# Fitting a helical minibinder to an ester cyclase

The starting design is a 92-residue minibinder that rests two helices against an ester cyclase from Spirosoma validum. All structures and binding effects here come from computation, and none is a laboratory measurement.

The target: MSLEENKQFMNSFIEEVINKKNLAAADKLVAEDFIEHLPFPGQGPGREGLKFALNSMFIGFPDMNWTVHEQIAEGERVVTRFSWTGTHQGDFMGIPATNKRVDVWGVVIDVVRDNLFSESRIIMDTIGLLQQVGVMA

The starting binder: GVDLTKLTQEEQQKQFIKLLAPMLALQQLAIMNPKLTEEYEGRVAKLLNDFMVLMNEFKKTGKVSPEMNKKFYEYKDRYLKLKDEFDKKAAQ

Co-folded model of the target and the binder:
């Protein structure tokens, strides 16, 4: 795929899987042997691990919404600067709902290979998240 | 420290969260320091995964057994050692 097609592929994943809360769509978009280089606590390997991590986020923040701010693509890689918002309305990593609203920035480097989301290296402001839900000063 | 088996369920939950939050912060700090990421990210991730197993046991049973109390403090000690080591190297 072209660089613009790789960017659009990742934007489609964000919208269809994350923003629409459609984990089943990952079966067609994500490689079975998917690699997250910076896994979420408790995230297992592969596509199923990614689905587990996303589901855990959706339980904690059912109204989670990702906004793409900028993208750069080169070769198989897409770098996305994003933020996500949500309301802490469910259990998140054992932290009971606080009903606090969060706005969390992040950057992710994704690999699109063979028309599949194949690898990710994701960083987001976890400290800011913990501060906003009130469990860290 | 406090014997968790003597606390109410609400107090026990607060103790788990009180240890979880700094572990997550340390993981983020390890990821964000490129000179230290290779050495520390995996070690912190292992500790977090072990601690999450313990938190899931608590969530399932609603109580802290004496064995769980022992594990809690073993993980707290591992956290304190990792944090101290990380902070010293980060200051260099």
């Amino acid at each position: 795929m072209s660089l613009e097609e790789n960017k659009q592929f990742m934007n489609s994943f964000i919208e269809e899987v994350i923003n629409k809360k459609n984990l089943a769509a990952a079966d067609k978009l994500v490689a079975e042997d998917f690699i997250e280089h910076l896994p979420f606590p408790g995230q297992g390997p592969g596509r199923e691990g990614l689905k587990f991590a996303l589901n855990s986020m959706f339980i904690g923040f059912p109204d989670m919404n990702w906004t793409v701010h900028e993208q750069i693509a080169e070769g198989e890689r897409v770098v996305t600067r994003f933020s996500w918002t949500g309301t802490h309305q469910g259990d998140f990593m054992g932290i009971p709902a606080t009903n606090k609203r969060v706005d969390v920035w992040g950057v992710v480097i994704d690999v699109v290979r063979d028309n599949l989301f194949s690898e990710s290296r994701i960083i987001m402001d976890t400290i800011g998240l913990l501060q906003q839900v009130g469990v860290m000063a | 420290g406090v014997d968790l088996t003597k606390l109410t369920q609400e107090e026990q939950q607060k103790q788990f969260i009180k240890l979880l939050a700094p572990m997550l912060a340390l993981q983020q700090l390890a990821i964000m320091n490129p000179k230290l990421t290779e050495e520390y990210e995996g070690r912190v991730a292992k500790l977090l995964n072990d601690f999450m197993v313990l938190m899931n046991e608590f969530k399932k049973t609603g109580k802290v057994s004496p064995e769980m109390n022992k594990k809690f403090y073993e993980y707290k000690d591992r956290y304190l050692k990792l944090k101290d080591e990380f902070d010293k190297k980060a200051a260099q």

Helix 1 lays I17, L20, L24 and A25 across a hydrophobic patch formed by the target's M93, I95, I127, L130, V135 and M136. Further along, the binder's Q28 hydrogen-bonds to the target's D125 and to the backbone of T126 and I127. Helix 2 meets the target's loops, with N49 bonding to the backbone of target G42 and K59 forming a salt bridge with target D91.

Each design edits the best binder so far, called the parent. Residues are the binder's unless marked as the target's.

## The hydrophobic contacts

Is L20T+M32E predicted to bind more weakly than the starting design, or more strongly? More strongly, the prediction says. On helix 1, L20 packs against the target's M93 and I95, whereas the smaller threonine only brushes M93. E32 grazes target W105, where methionine has no steady partner. These light contacts don't explain the gain, and neither edit can be credited alone. Both carry forward.

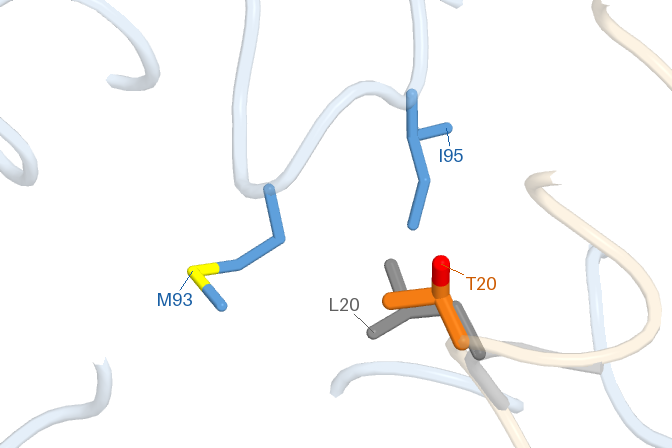
L20T beside the target's M93 and I95, with the old side chain gray, the new one orange and target residues blue. The close-ups each come from a single predicted structure, whose polar contacts are dashed; the text counts only contacts that most of the models share.

Does I31L+L48M improve affinity? No, predicted affinity drops sharply. L31 on helix 1 still meets the target's L38 and I123, and M48 on helix 2 still meets target P41, now joined by M52. The contacts offer no clear reason for the loss.

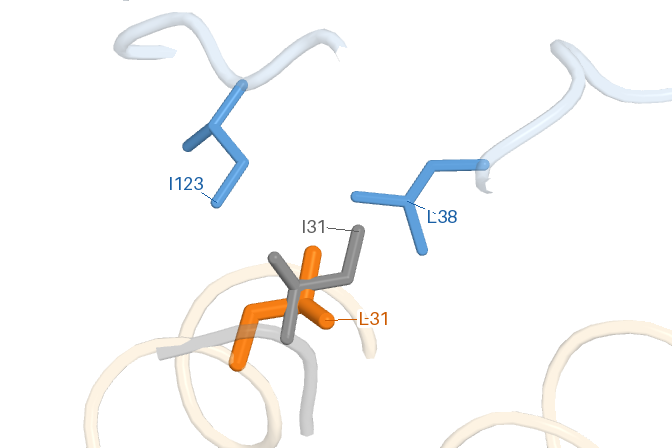
I31L with the target's L38 and I123.

What is I31M+E41R likely to do to predicted binding? Likely nothing. M31 keeps target L38 but gives up I123, and on helix 2, R41 loses the glutamate's packing against that same L38. Those lost contacts may be dispensable, or the edits may offset each other. The parent stays.

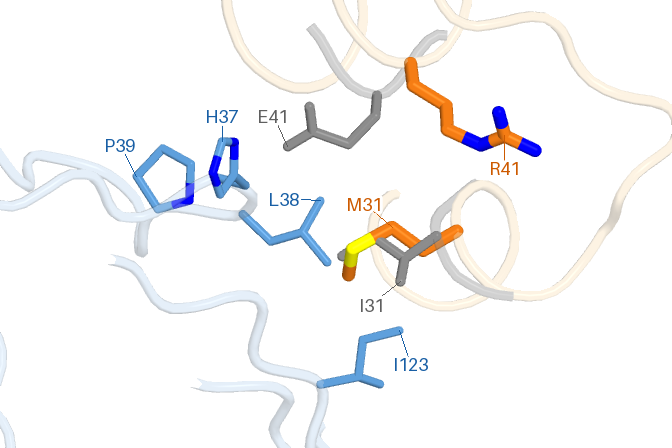
I31M+E41R near the target's H37, L38, P39 and I123.

Is L24I+L48A an improvement on the parent? No, it is predicted to be a big step backward. I24 keeps the target's M93 and L130 and adds T126, while A48 and M52 touch target P41. But Q28 loses its bond and packing with target D125, and E41 leaves target L38. Isoleucine's branch near the backbone, or alanine's smaller bulk, may shift how the helices sit.

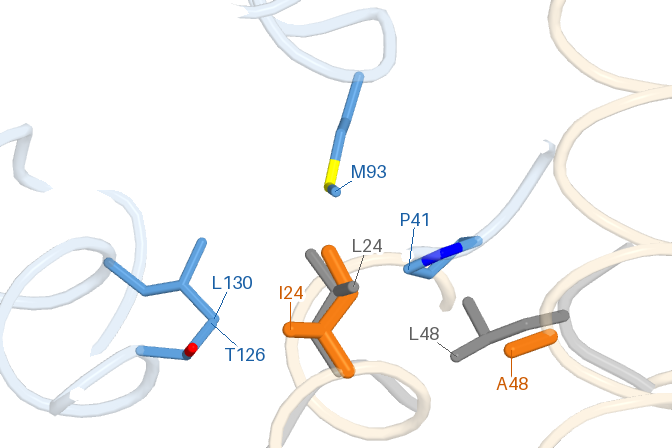
L24I+L48A among the target's P41, M93, T126 and L130.

## The middle of helix 1

Is Q28H expected to enhance affinity or reduce it? Expected to reduce it, and greatly. Histidine still packs along the target's D125, T126 and I127, but trades glutamine's hydrogen bonds to them for a bond to the backbone of target M124. Glutamine's flexible amide can donate and accept hydrogen bonds at once, in a geometry the ring probably cannot copy.

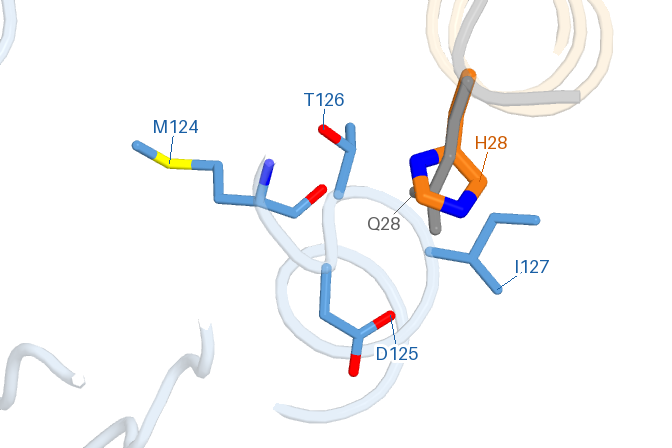
Q28H against the target's M124, D125, T126 and I127.

Does P22W+A25I hold the target more tightly? Seemingly not; its modelled grip loosens badly. In the parent, P22 skims target M136 and A25 nestles against target I127 and M136. The variant has no reliable pose, so crowding by the larger side chains is only an inference.

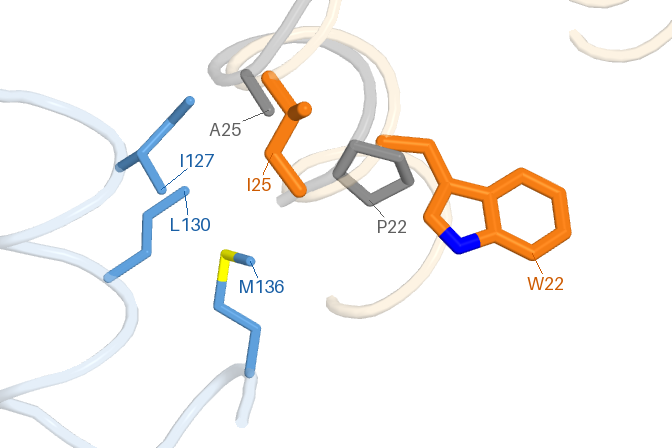
P22W+A25I by the target's I127, L130 and M136.

Would A21L+Q27N be expected to bind more weakly or more strongly? Far more weakly, by the prediction. The parent's A21 lightly touches the target's L130, V135 and M136, and Q27 just reaches target P39 and P41. The variant cannot be placed with confidence. Leucine may not fit, though the shorter asparagine could also matter.

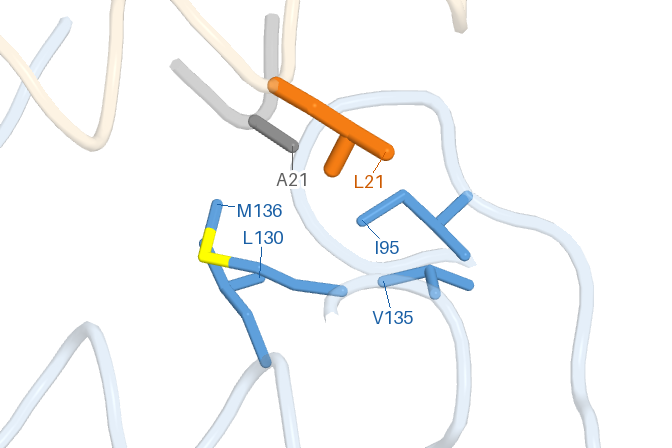
A21L facing the target's I95, L130, V135 and M136.

Can L24G+Q28N improve affinity? No, computed affinity falls steeply, and no dependable pose emerges. Glycine removes the side chain that covers the target's M93 and L130. Asparagine keeps an amide but is a carbon shorter, perhaps too short for glutamine's bonds around target D125.

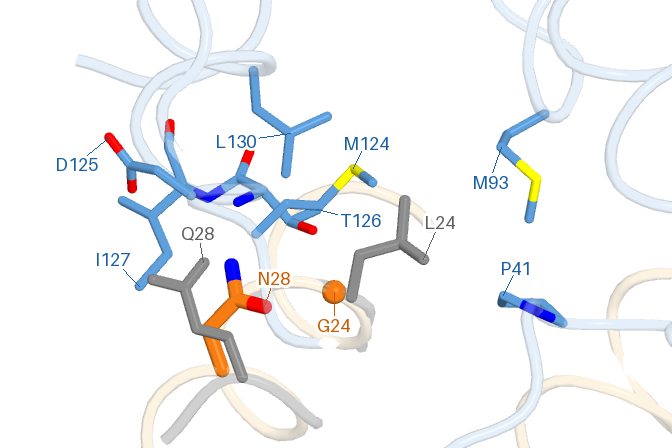
L24G+Q28N laid onto the parent's pose, with the target's P41, M93, M124, D125, T126, I127 and L130.

## Helix 1 from target M93 to M136

What is T20G likely to do to modelled binding? Likely diminish it. Threonine's faint touch on target M93 disappears. Since the design with threonine does well without leucine's fuller packing, glycine's tendency to loosen a helix may matter more than the lost contact.

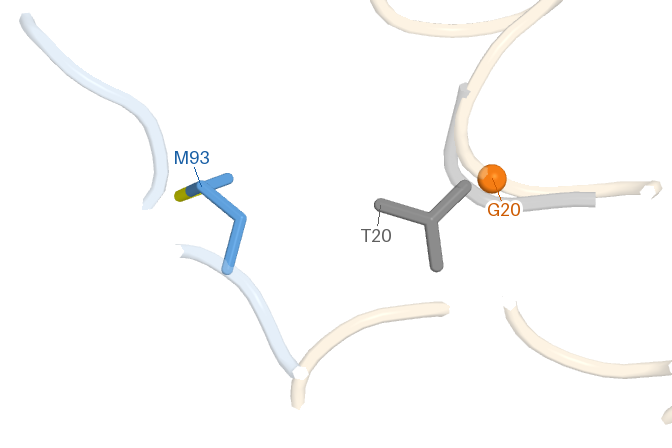
T20G next to the target's M93.

Is A25E an improvement? No, it is a large predicted setback, with no trustworthy pose. This edit stands alone, so position 25 is responsible. Replacing a methyl group with a longer, charged side chain against the target's hydrophobic I127 and M136 plausibly costs both fit and contact with water.

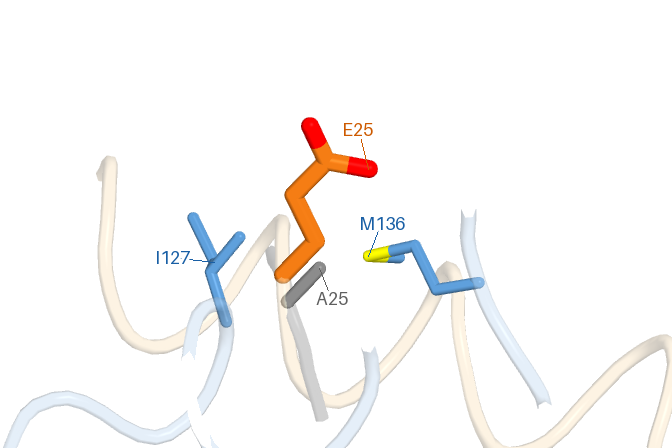
A25E at the target's I127 and M136.

Should A21S+A25D enhance affinity or reduce it? It is expected to reduce it heavily, and the pose is again uncertain. Both alanines face the target's hydrophobic patch, which offers little to a hydroxyl or a carboxylate. Given A25E, aspartate could be enough to explain this; serine's share is unknown.

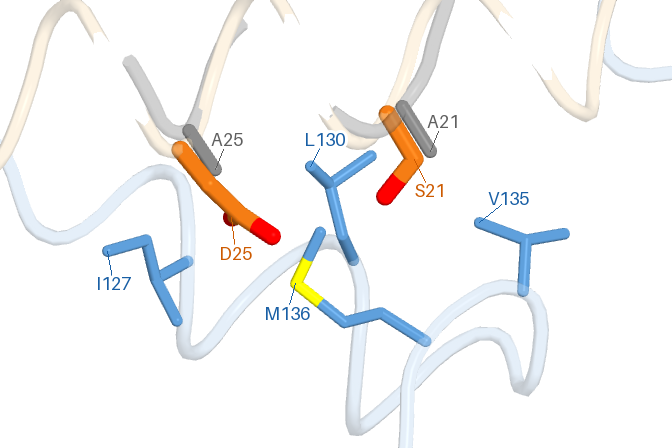
A21S+A25D laid onto the parent's pose, near the target's I127, L130, V135 and M136.

Does Q13L+A21P grip more tightly? Seemingly not; the predicted hold is much looser. P21 packs more fully than alanine on the target's L130, V135 and M136, and K59 gains a bond to the backbone of target G94. However, L13 only grazes target P96, where glutamine packs, I17 leaves target I95 and V135, and A25 leaves target M136. Proline lacks the backbone NH that a helix uses, so it may distort helix 1.

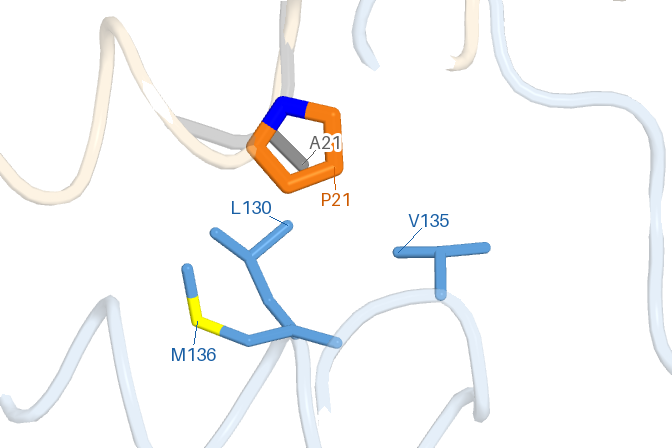
A21P against the target's L130, V135 and M136.

## Along the target's loops

Is Q27R predicted to bind more weakly or more strongly? More strongly, as modelled. Glutamine only skims the target's P39 and P41, while arginine hydrogen-bonds to the backbone of target L38 and P39. Its long reach and hydrogen-bond donors appear to suit the loop's carbonyls. This becomes the parent.

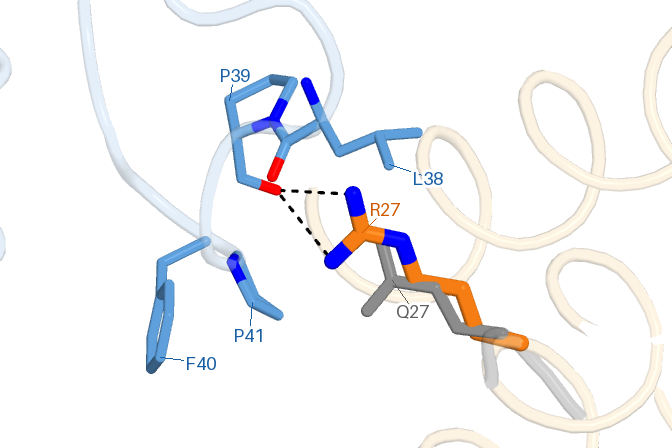
Q27R beside the target's L38, P39, F40 and P41.

Does K14E+M55H improve affinity? Yes, predicted affinity rises. Position 14 on helix 1 has no steady target contact either way. On helix 2, H55 keeps methionine's packing on target G94 and adds a bond to its backbone. A21 settles onto target L130 and K59 onto target G94, though R27 loses its bond to target L38. Histidine is the more visible explanation, but the charge reversal may contribute. Both edits carry forward.

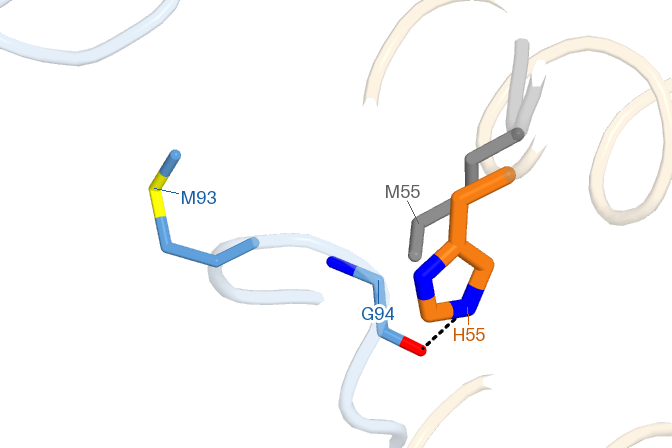
M55H with the target's M93 and G94.

What is Q13H+Q28T likely to do to computed binding? Likely diminish it greatly. H13 keeps target P96 and bonds to the backbone of target G94, and R27 regains its bond to target L38. But T28 merely packs on target T126 and I127, without glutamine's hydrogen bonds. H55 also loses its bond, and the new packing by A21 and K59 goes. Q28H suggests that losing glutamine 28 is the main cost.

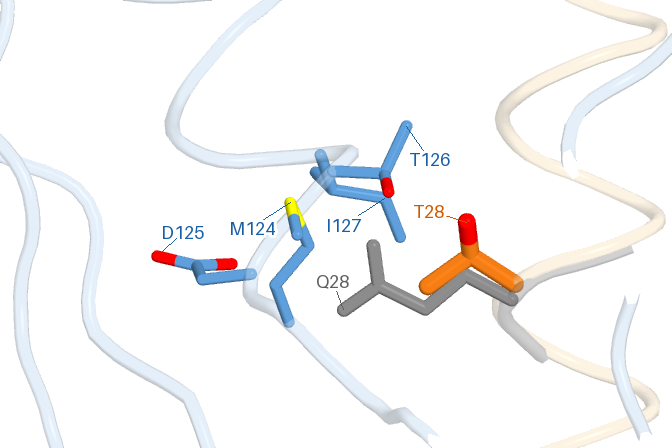
Q28T by the target's M124, D125, T126 and I127.

Is Q13T+R27Q an improvement on the parent? No, the prediction is a long step backward. T13 still packs on target P96, but Q27 gives up arginine's bond to the backbone of target P39, and K59 stops packing on target G94. This fits the earlier gain from Q27R, although threonine may share the blame.

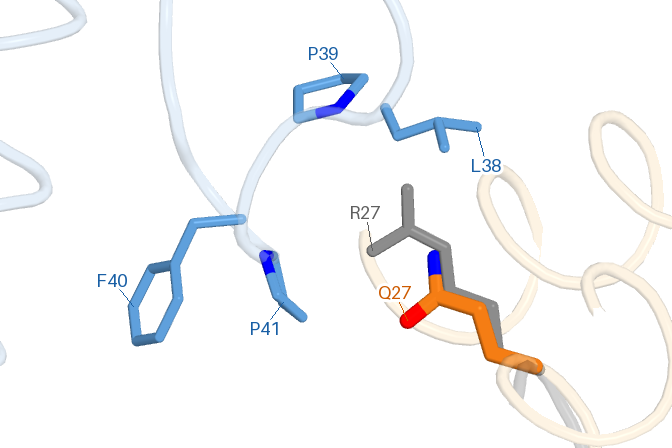
R27Q alongside the target's L38, P39, F40 and P41.

## The interface as a whole

The best design carries K14E+L20T+Q27R+M32E+M55H. It is predicted to bind far better than the start, with a confidently modelled interface.

Its sequence: GVDLTKLTQEEQQEQFIKLTAPMLALRQLAIENPKLTEEYEGRVAKLLNDFMVLHNEFKKTGKVSPEMNKKFYEYKDRYLKLKDEFDKKAAQ

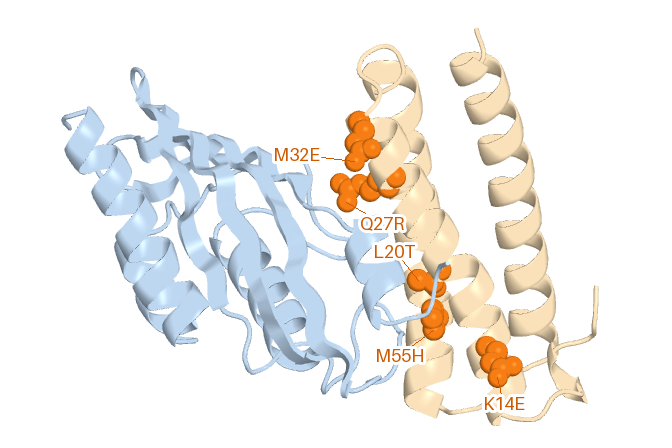
The final complex, with the target pale blue, the binder pale orange and side chains that differ from the start as orange spheres.

The predictions favor a snug hydrophobic face on helix 1, with I17, L24 and small alanines at 21 and 25 against the target's patch. They favor polar groups that reach the target's backbone: glutamine at 28, which also bonds to target D125, arginine at 27 and, less certainly, histidine at 55. N49 and the K59 salt bridge persist, though neither is tested. Threonine serves at 20, and position 31 can take methionine, at least alongside E41R.

The predictions argue against charge at 25, glycine at 20 and replacing Q28. Bulk at 21, 22 or 25, proline at 21 and changes to Q13, L24 or L48 also look risky, though that evidence comes only from paired edits.